The target is the Immunity MXAN-0049 protein domain-containing protein from Bacteroides cellulosilyticus.

Target sequence: MKYYQLIFNLSEESTAITFDHSINISSFELKKINSEEKADLSNTPILFKTDTKDGTKELDVNLSNHGSIIVSEKFKNIFQNEPLVFFPIELDNYSTYSKYYLIKIINFLDCVNETTTKLTYWTAENASFNKKLIGNYKTISNITIYEEKTKGINIFRLKKFTPIILVSQKFVDAFILNKCDGLKFIPVILSEQ

Starting minibinder: MTEKEKLEKKAIEGFLRFEDDGSVPREYIEAIKKLSLKELFRIGEPYGISQFEVLHFYMNVLD

The two are predicted to dock like this:
Amino acid sequence: MKYYQLIFNLSEESTAITFDHSINISSFELKKINSEEKADLSNTPILFKTDTKDGTKELDVNLSNHGSIIVSEKFKNIFQNEPLVFFPIELDNYSTYSKYYLIKIINFLDCVNETTTKLTYWTAENASFNKKLIGNYKTISNITIYEEKTKGINIFRLKKFTPIILVSQKFVDAFILNKCDGLKFIPVILSEQ
Amino acid sequence: MTEKEKLEKKAIEGFLRFEDDGSVPREYIEAIKKLSLKELFRIGEPYGISQFEVLHFYMNVLD
């Protein structure tokens, strides 16, 4: 099955509502959303401040100014059976047509072919400022993955380079068929066994 | 050059040093921390600094 690198569409973002920051959830807790750490925010309404200076267009997928992924109710209805956790958000000072959700991507997979992918690594020498990085990727390009290591999962982060999200052809087809916006997709090369 | 432009140039230099050898002086890290992701994406684009390089630094280096 083909996989794609998920790209936030900055052209569409330039005229869209900006989800700026949460006014009631700390940045420390929000960082758990993008990490392997379990996030339990189900008992806390998440309040977000919006900024409409660039525009008021509503997108199905958004990146907040502090790195949270925020999705529309339309996106949630399409992808609710995928390995994602949806946290309802409320907007402090703006009314929207859609409800919105902060998402956590549950799966972090170690599927990169480290021989053919162009990589450099964090080492003890260059990661003294954050030793948790040692052994993870420092730079990554020309990504090649082992399909069997994806476990057929339709959306996941790279375990050793967590900003990169990969999605399956099934995810892309559903996104396009339902006319969702906010993302672009770049094909990923499948490795030979 | 404005204070904003000085801050932006320092942030760009930080990313370039990070890409080179990972040795980023603290003043460049502090400059990056003062800018939003939206601002960092905008200023990085002309220098070929991808959204993932910005996010990597923001998510994993700036904790």

All structures and binding outcomes here were predicted computationally, and none was measured experimentally.

The first candidate, E19R/F41K/Q51R, was predicted to bind far worse than the starting design, which remained the template. Binder Phe41 had rested against target Leu10 and Leu63, Gln51 had hydrogen-bonded to the backbone of target Phe8, and Glu19 had only grazed the target. No reliable complex emerged, so the new side chains could not be placed, although a lysine facing leucines was a plausible liability.

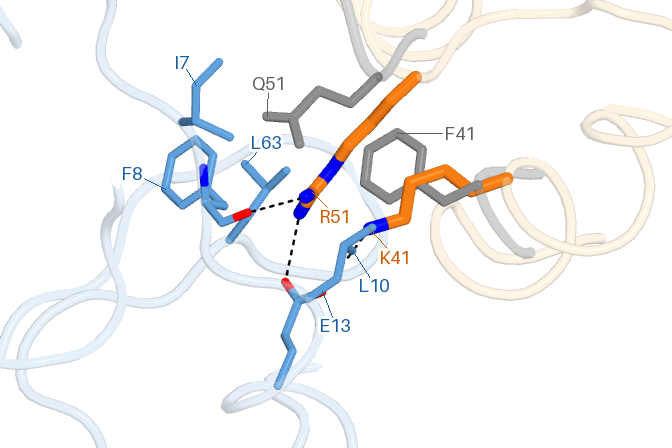
Q51R and F41K near target Phe8, Leu10 and Leu63, with old side chains in gray, new ones in orange and target residues in blue. The close-ups each come from a single predicted structure, whose polar contacts are dashed; the text follows the consensus of the predictions, so the two can differ.

With Y28A/F52A the modelled interface improved, and this became the template. Position 28, in the binder's second helix, made no lasting contact before or after. In the fourth helix, Phe52 had lain against target Gln5, Ile7 and Ile164, whereas alanine touched only Ile164. Nearby, binder His56 gained a hydrogen bond to target Trp122 and left Lys138. Removing the ring may have let the helix settle better, though neither substitution was tested alone.

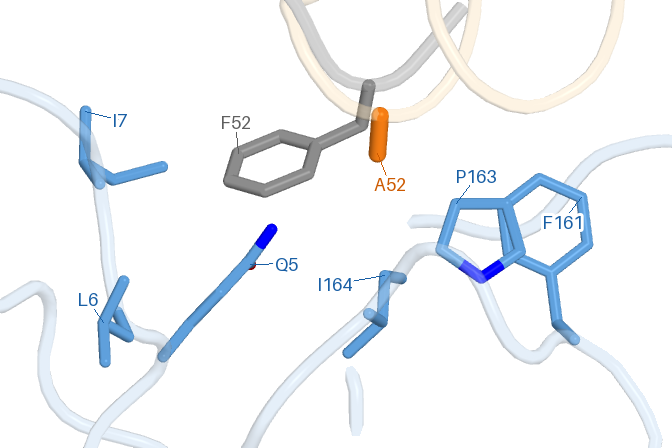
F52A beside target Gln5, Ile7 and Ile164.

S36N/L37V/L62V outperformed the template in silico and was carried forward. Binder Asn36 leaned on target Asn65, which serine had scarcely reached. At the start of the third helix, Val37 preserved the leucine's packing on target Asn65 and His66 and made a main-chain hydrogen bond with Asn65. The backbone of binder Val62 newly engaged target Lys31. Binder Lys38 also gave up target Thr18, forming a salt bridge with Glu13 and a hydrogen bond to the Leu63 backbone.

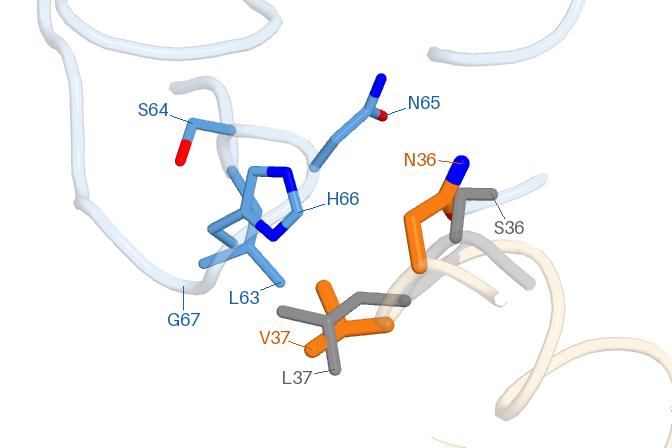
L37V and S36N next to target Asn65 and His66.

G22T/N36Q/M59D was predicted to destabilize the complex and was dropped. Binder Gln36 added a hydrogen bond to target Asn65, but Thr22 lost even the faint contacts of the loop glycine. Met59 had packed against target Asn34 and Pro163, while the shorter, charged aspartate merely brushed Lys31. Lost packing or a less accommodating loop could have outweighed the gains, which included a salt bridge from binder Asp21 to target Lys138.

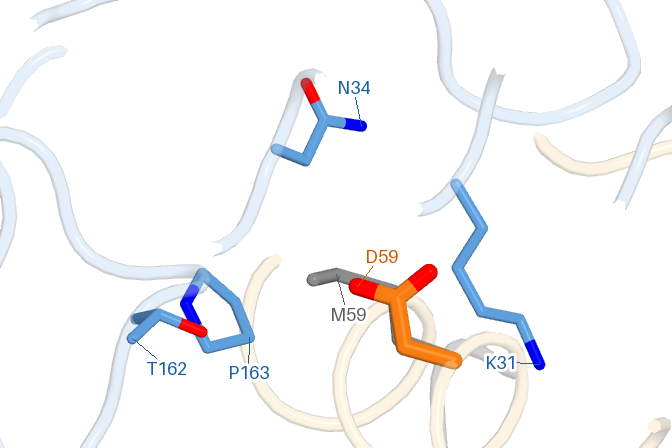
M59D among target Lys31, Asn34 and Pro163.

N60Q, on its own, was predicted to be helpful and entered the template. Late in the binder's fourth helix, Asn60 had touched target Leu133 and hydrogen-bonded through its backbone to Asn130. Glutamine still engaged both and also lay against Phe129, just as binder Val24 and Val61 lost that ring. The extra methylene presumably let the residue cover more nonpolar surface while keeping a polar tip.

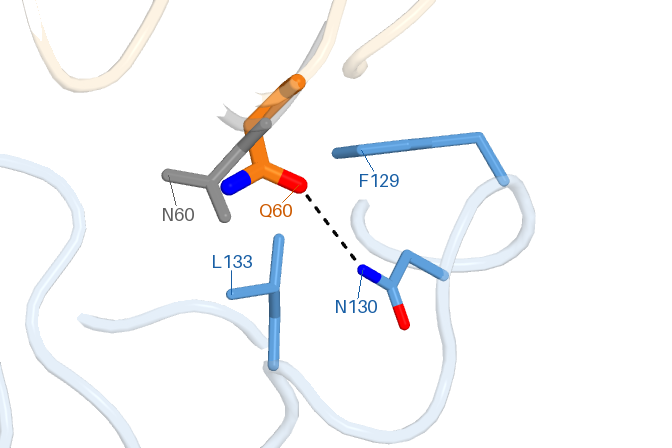
N60Q with target Phe129, Asn130 and Leu133.

Next came K38R/H56W/Q60K, which underperformed in silico and was discarded. Binder Arg38 kept the salt bridge to target Glu13 and reached Thr18, Ser64 and Asn65, but lacked the lysine's bond to the Leu63 backbone. Trp56 spread over target Trp122, Leu133, Phe161 and Pro163 without the histidine's hydrogen bond to Trp122. Lys60 lost the bond to target Asn130 and hardly touched anything. Broader contact apparently could not replace those particular polar interactions.

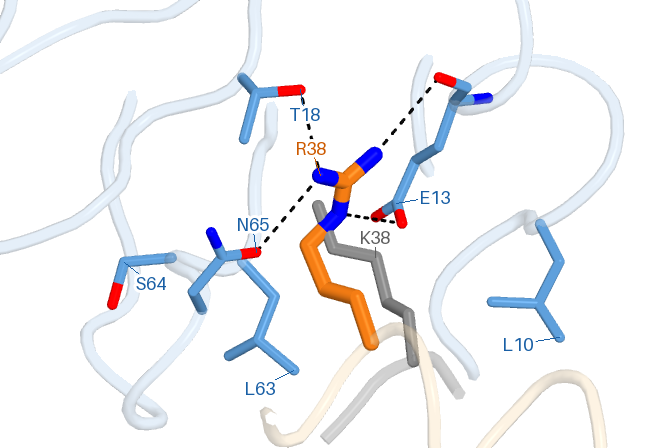
K38R near target Glu13, Thr18 and Leu63.

E19M/F41I/V61M was predicted to bind better and took over as the template. In the binder's first helix, Met19 kept the backbone hydrogen bond to target Lys138 and added packing against it, as suits a flexible nonpolar chain beside a lysine's aliphatic stem. Met61 reached target Phe129, which valine no longer contacted. Ile41 held target Leu10 but released Leu63, against which binder Lys38 now rested. The added methionine packing was a likely, though unisolated, contributor.

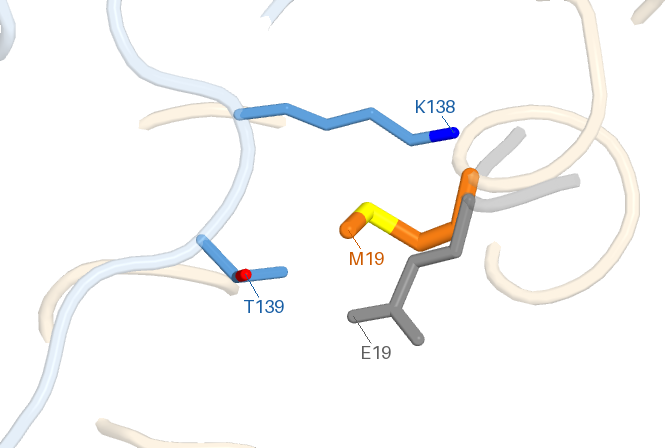
E19M alongside target Lys138 and Thr139.

For K38E/I41L/A52R the modelled interface deteriorated drastically, and the template stood. No credible binding pose was found. Binder Lys38 had paired with target Glu13, so a glutamate there would be expected to be repelled. Arginine also put bulk and charge where Ala52 had met target Ile164. Either could have been damaging, and the part played by Leu41 could not be separated.

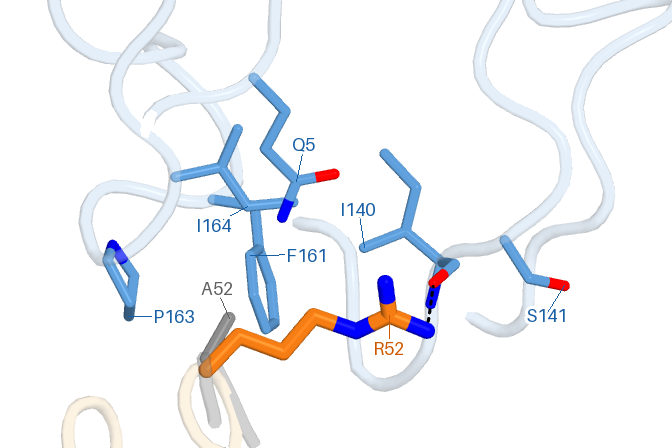
A52R near target Phe161, Pro163 and Ile164.

Q51D was predicted to be harmless, but offered no gain and was not adopted. Binder Gln51 had packed against target Phe8 and hydrogen-bonded to its backbone, while the shorter aspartate only skimmed Ile7 and Phe8. That contact with the target's strand therefore seemed dispensable.

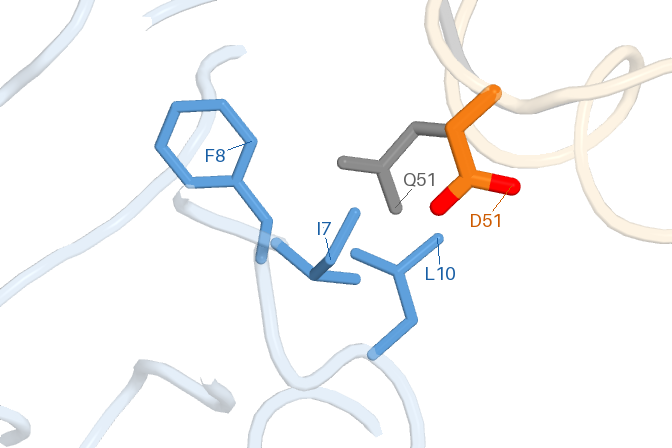
Q51D facing target Ile7 and Phe8.

V37G/E53L/M59L was predicted to bind worse, leaving the template unchanged. Binder Gly37 retained the main-chain bond to target Asn65 but had no side chain to pack on Asn65 and His66. Leu53 made no lasting contact, and Leu59 touched target Asn34 without the backbone bond that Met59 had made to Lys31. The binder also shifted, separating its Met19 from target Lys138 and its Phe18 from Phe129. Losing the valine's support may have contributed to the movement.

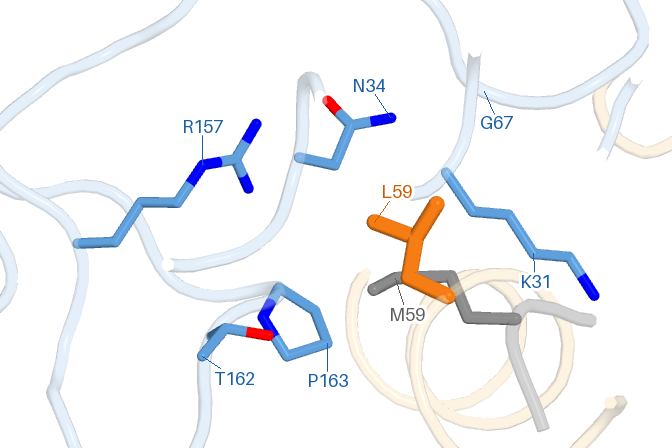
M59L near target Lys31 and Asn34.

M19Y/A52Y/Y58S underperformed by a wide margin in silico and was set aside. Binder Tyr19 lost the methionine's hold on target Lys138, and Ser58 lost the tyrosine's packing and hydrogen bond with target His66. Tyr52 contacted target Gln5, Ile7, Pro163 and Ile164 and bonded to the Leu6 backbone. Filling that site evidently did not make up for the other changes, and may itself have been unfavorable.

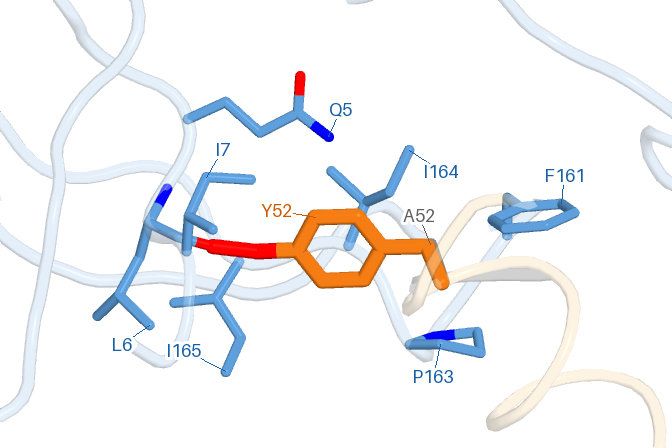
A52Y among target Gln5, Leu6, Ile7, Pro163 and Ile164.

I41L/Y58E/Q60E was predicted to destabilize the complex severely and was not kept. Binder Leu41 still met target Leu10, and Glu60 preserved the glutamine's contacts with target Asn130 and Leu133. Glu58, however, was left at the fringe of target Lys31 and His66, and binder Lys38 lost target Leu10 and its bond to the Leu63 backbone. Removal of the Tyr58 ring, shared with the previous candidate, was a suspect, as was the added negative charge.

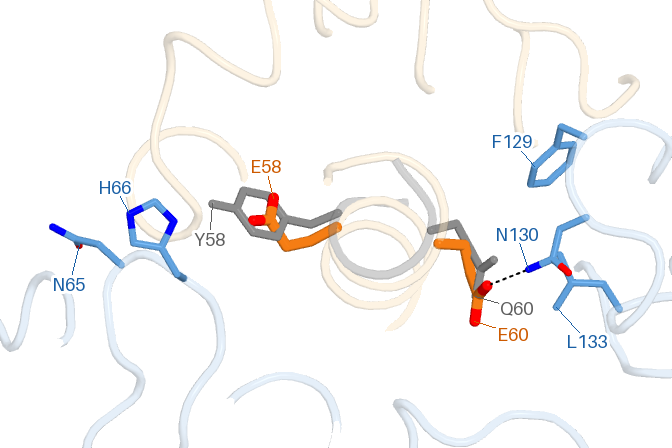
Q60E and Y58E with target His66, Asn130 and Leu133.

With I32A/M59D/Q60N the modelled interface improved, giving a new template. Binder position 32 stayed away from the target. Asp59 kept the backbone bond to target Lys31, and Asn60 kept a hydrogen bond to Asn130 while releasing Leu133. Binder Ala52 and Leu55 regained target Pro163. These small changes did not fully explain the gain. Since M59D had earlier been part of a losing candidate, and glutamine had beaten asparagine at 60, the effects probably depended on context.

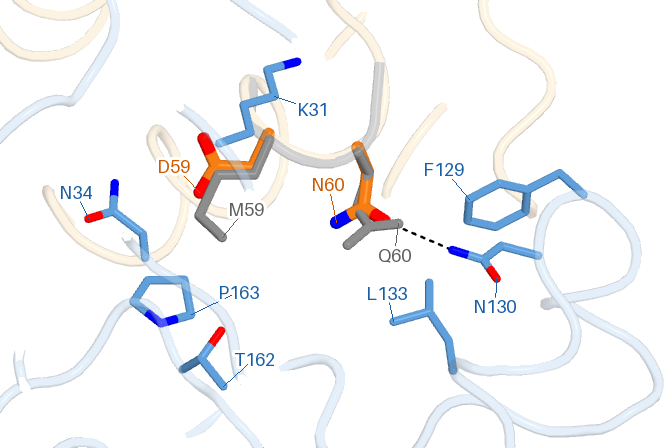
Q60N and M59D near target Lys31, Asn130 and Leu133.

S23K/N60Q/D63N performed about the same in silico, so the template was retained. Binder Lys23 only grazed target Ser128, and Gln60 again lay against target Phe129 and Leu133. At the binder's C terminus, Asn63 traded the aspartate's hydrogen bond with target Ser27 for bonds to Lys31 and the His66 backbone. Glutamine at 60 showed no evident advantage in this setting.

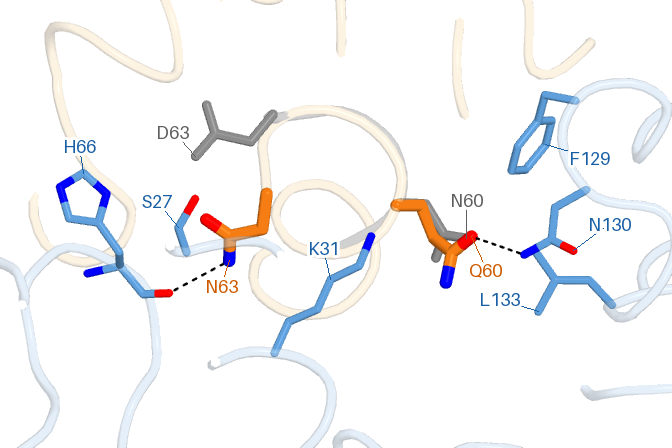
D63N and N60Q with target Ser27, Lys31, His66 and Phe129.

D63N alone left predicted binding essentially unchanged and was not carried forward. Binder Asn63 rested against target Ser27 and Lys31, bonded to the His66 backbone, and took over the backbone bond to Lys31 from binder Val62. The tail appeared able to exchange polar partners at little cost.

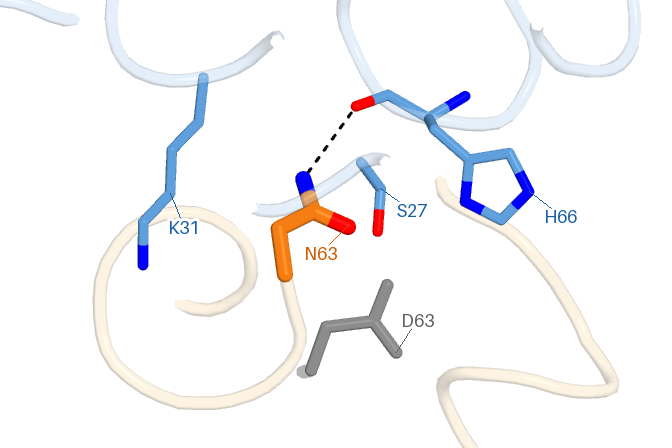
D63N beside target Ser27, Lys31 and His66.

E53S was predicted to be neutral, and the template stayed as it was. Binder Glu53 had only lightly touched target Thr139 and Phe161, and serine just brushed Phe161, consistent with a peripheral position that needed neither length nor charge.

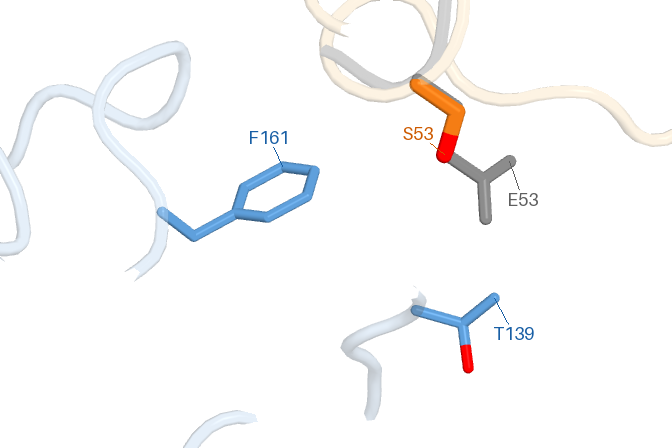
E53S near target Thr139 and Phe161.

The best design was thus the template established by I32A/M59D/Q60N. It also carried E19M, Y28A, S36N, L37V, F41I, F52A, V61M and L62V, and was predicted to bind far better than the start, with a confidently modelled interface.

Final sequence: MTEKEKLEKKAIEGFLRFMDDGSVPREAIEAAKKLNVKELIRIGEPYGISQAEVLHFYDNMVD

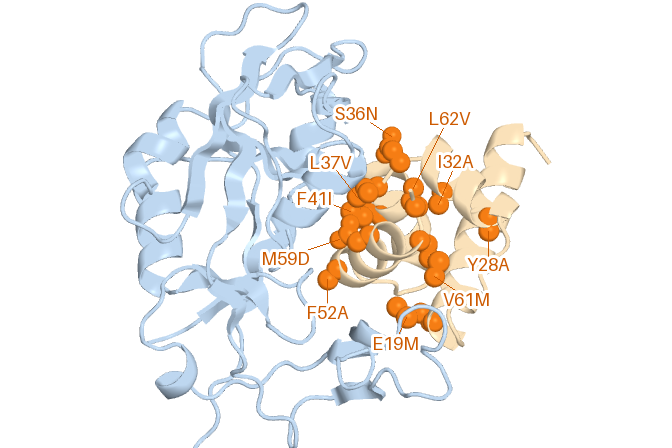
The final complex, with the target in pale blue, the binder in pale orange and side chains that differ from the start as orange spheres.

Although most substitutions were judged in combination, the predictions favored a recognizable pattern. On the binder's third helix, they favored valine at 37 against target Asn65 and His66, lysine at 38 pairing with Glu13, and a nonpolar residue such as isoleucine at 41 against Leu10. On the fourth helix, they favored a small residue at 52 beside target Pro163 and Ile164, histidine at 56 bonding to Trp122, tyrosine at 58 on His66, and a neutral amide at 60 for Asn130. Binder Phe18 and Met61 covered target Phe129, and Met19 held Lys138. Binder positions 51, 53 and 63 tolerated the polar replacements tried.

The predictions argued against bulk at binder position 52, an acid at 38, glycine at 37, lysine at 41, a charge at 60 and loss of the ring at 58. Even leucine at 41 appeared only in candidates that fared poorly, and extra contacts from larger side chains did not reliably bring better predicted binding.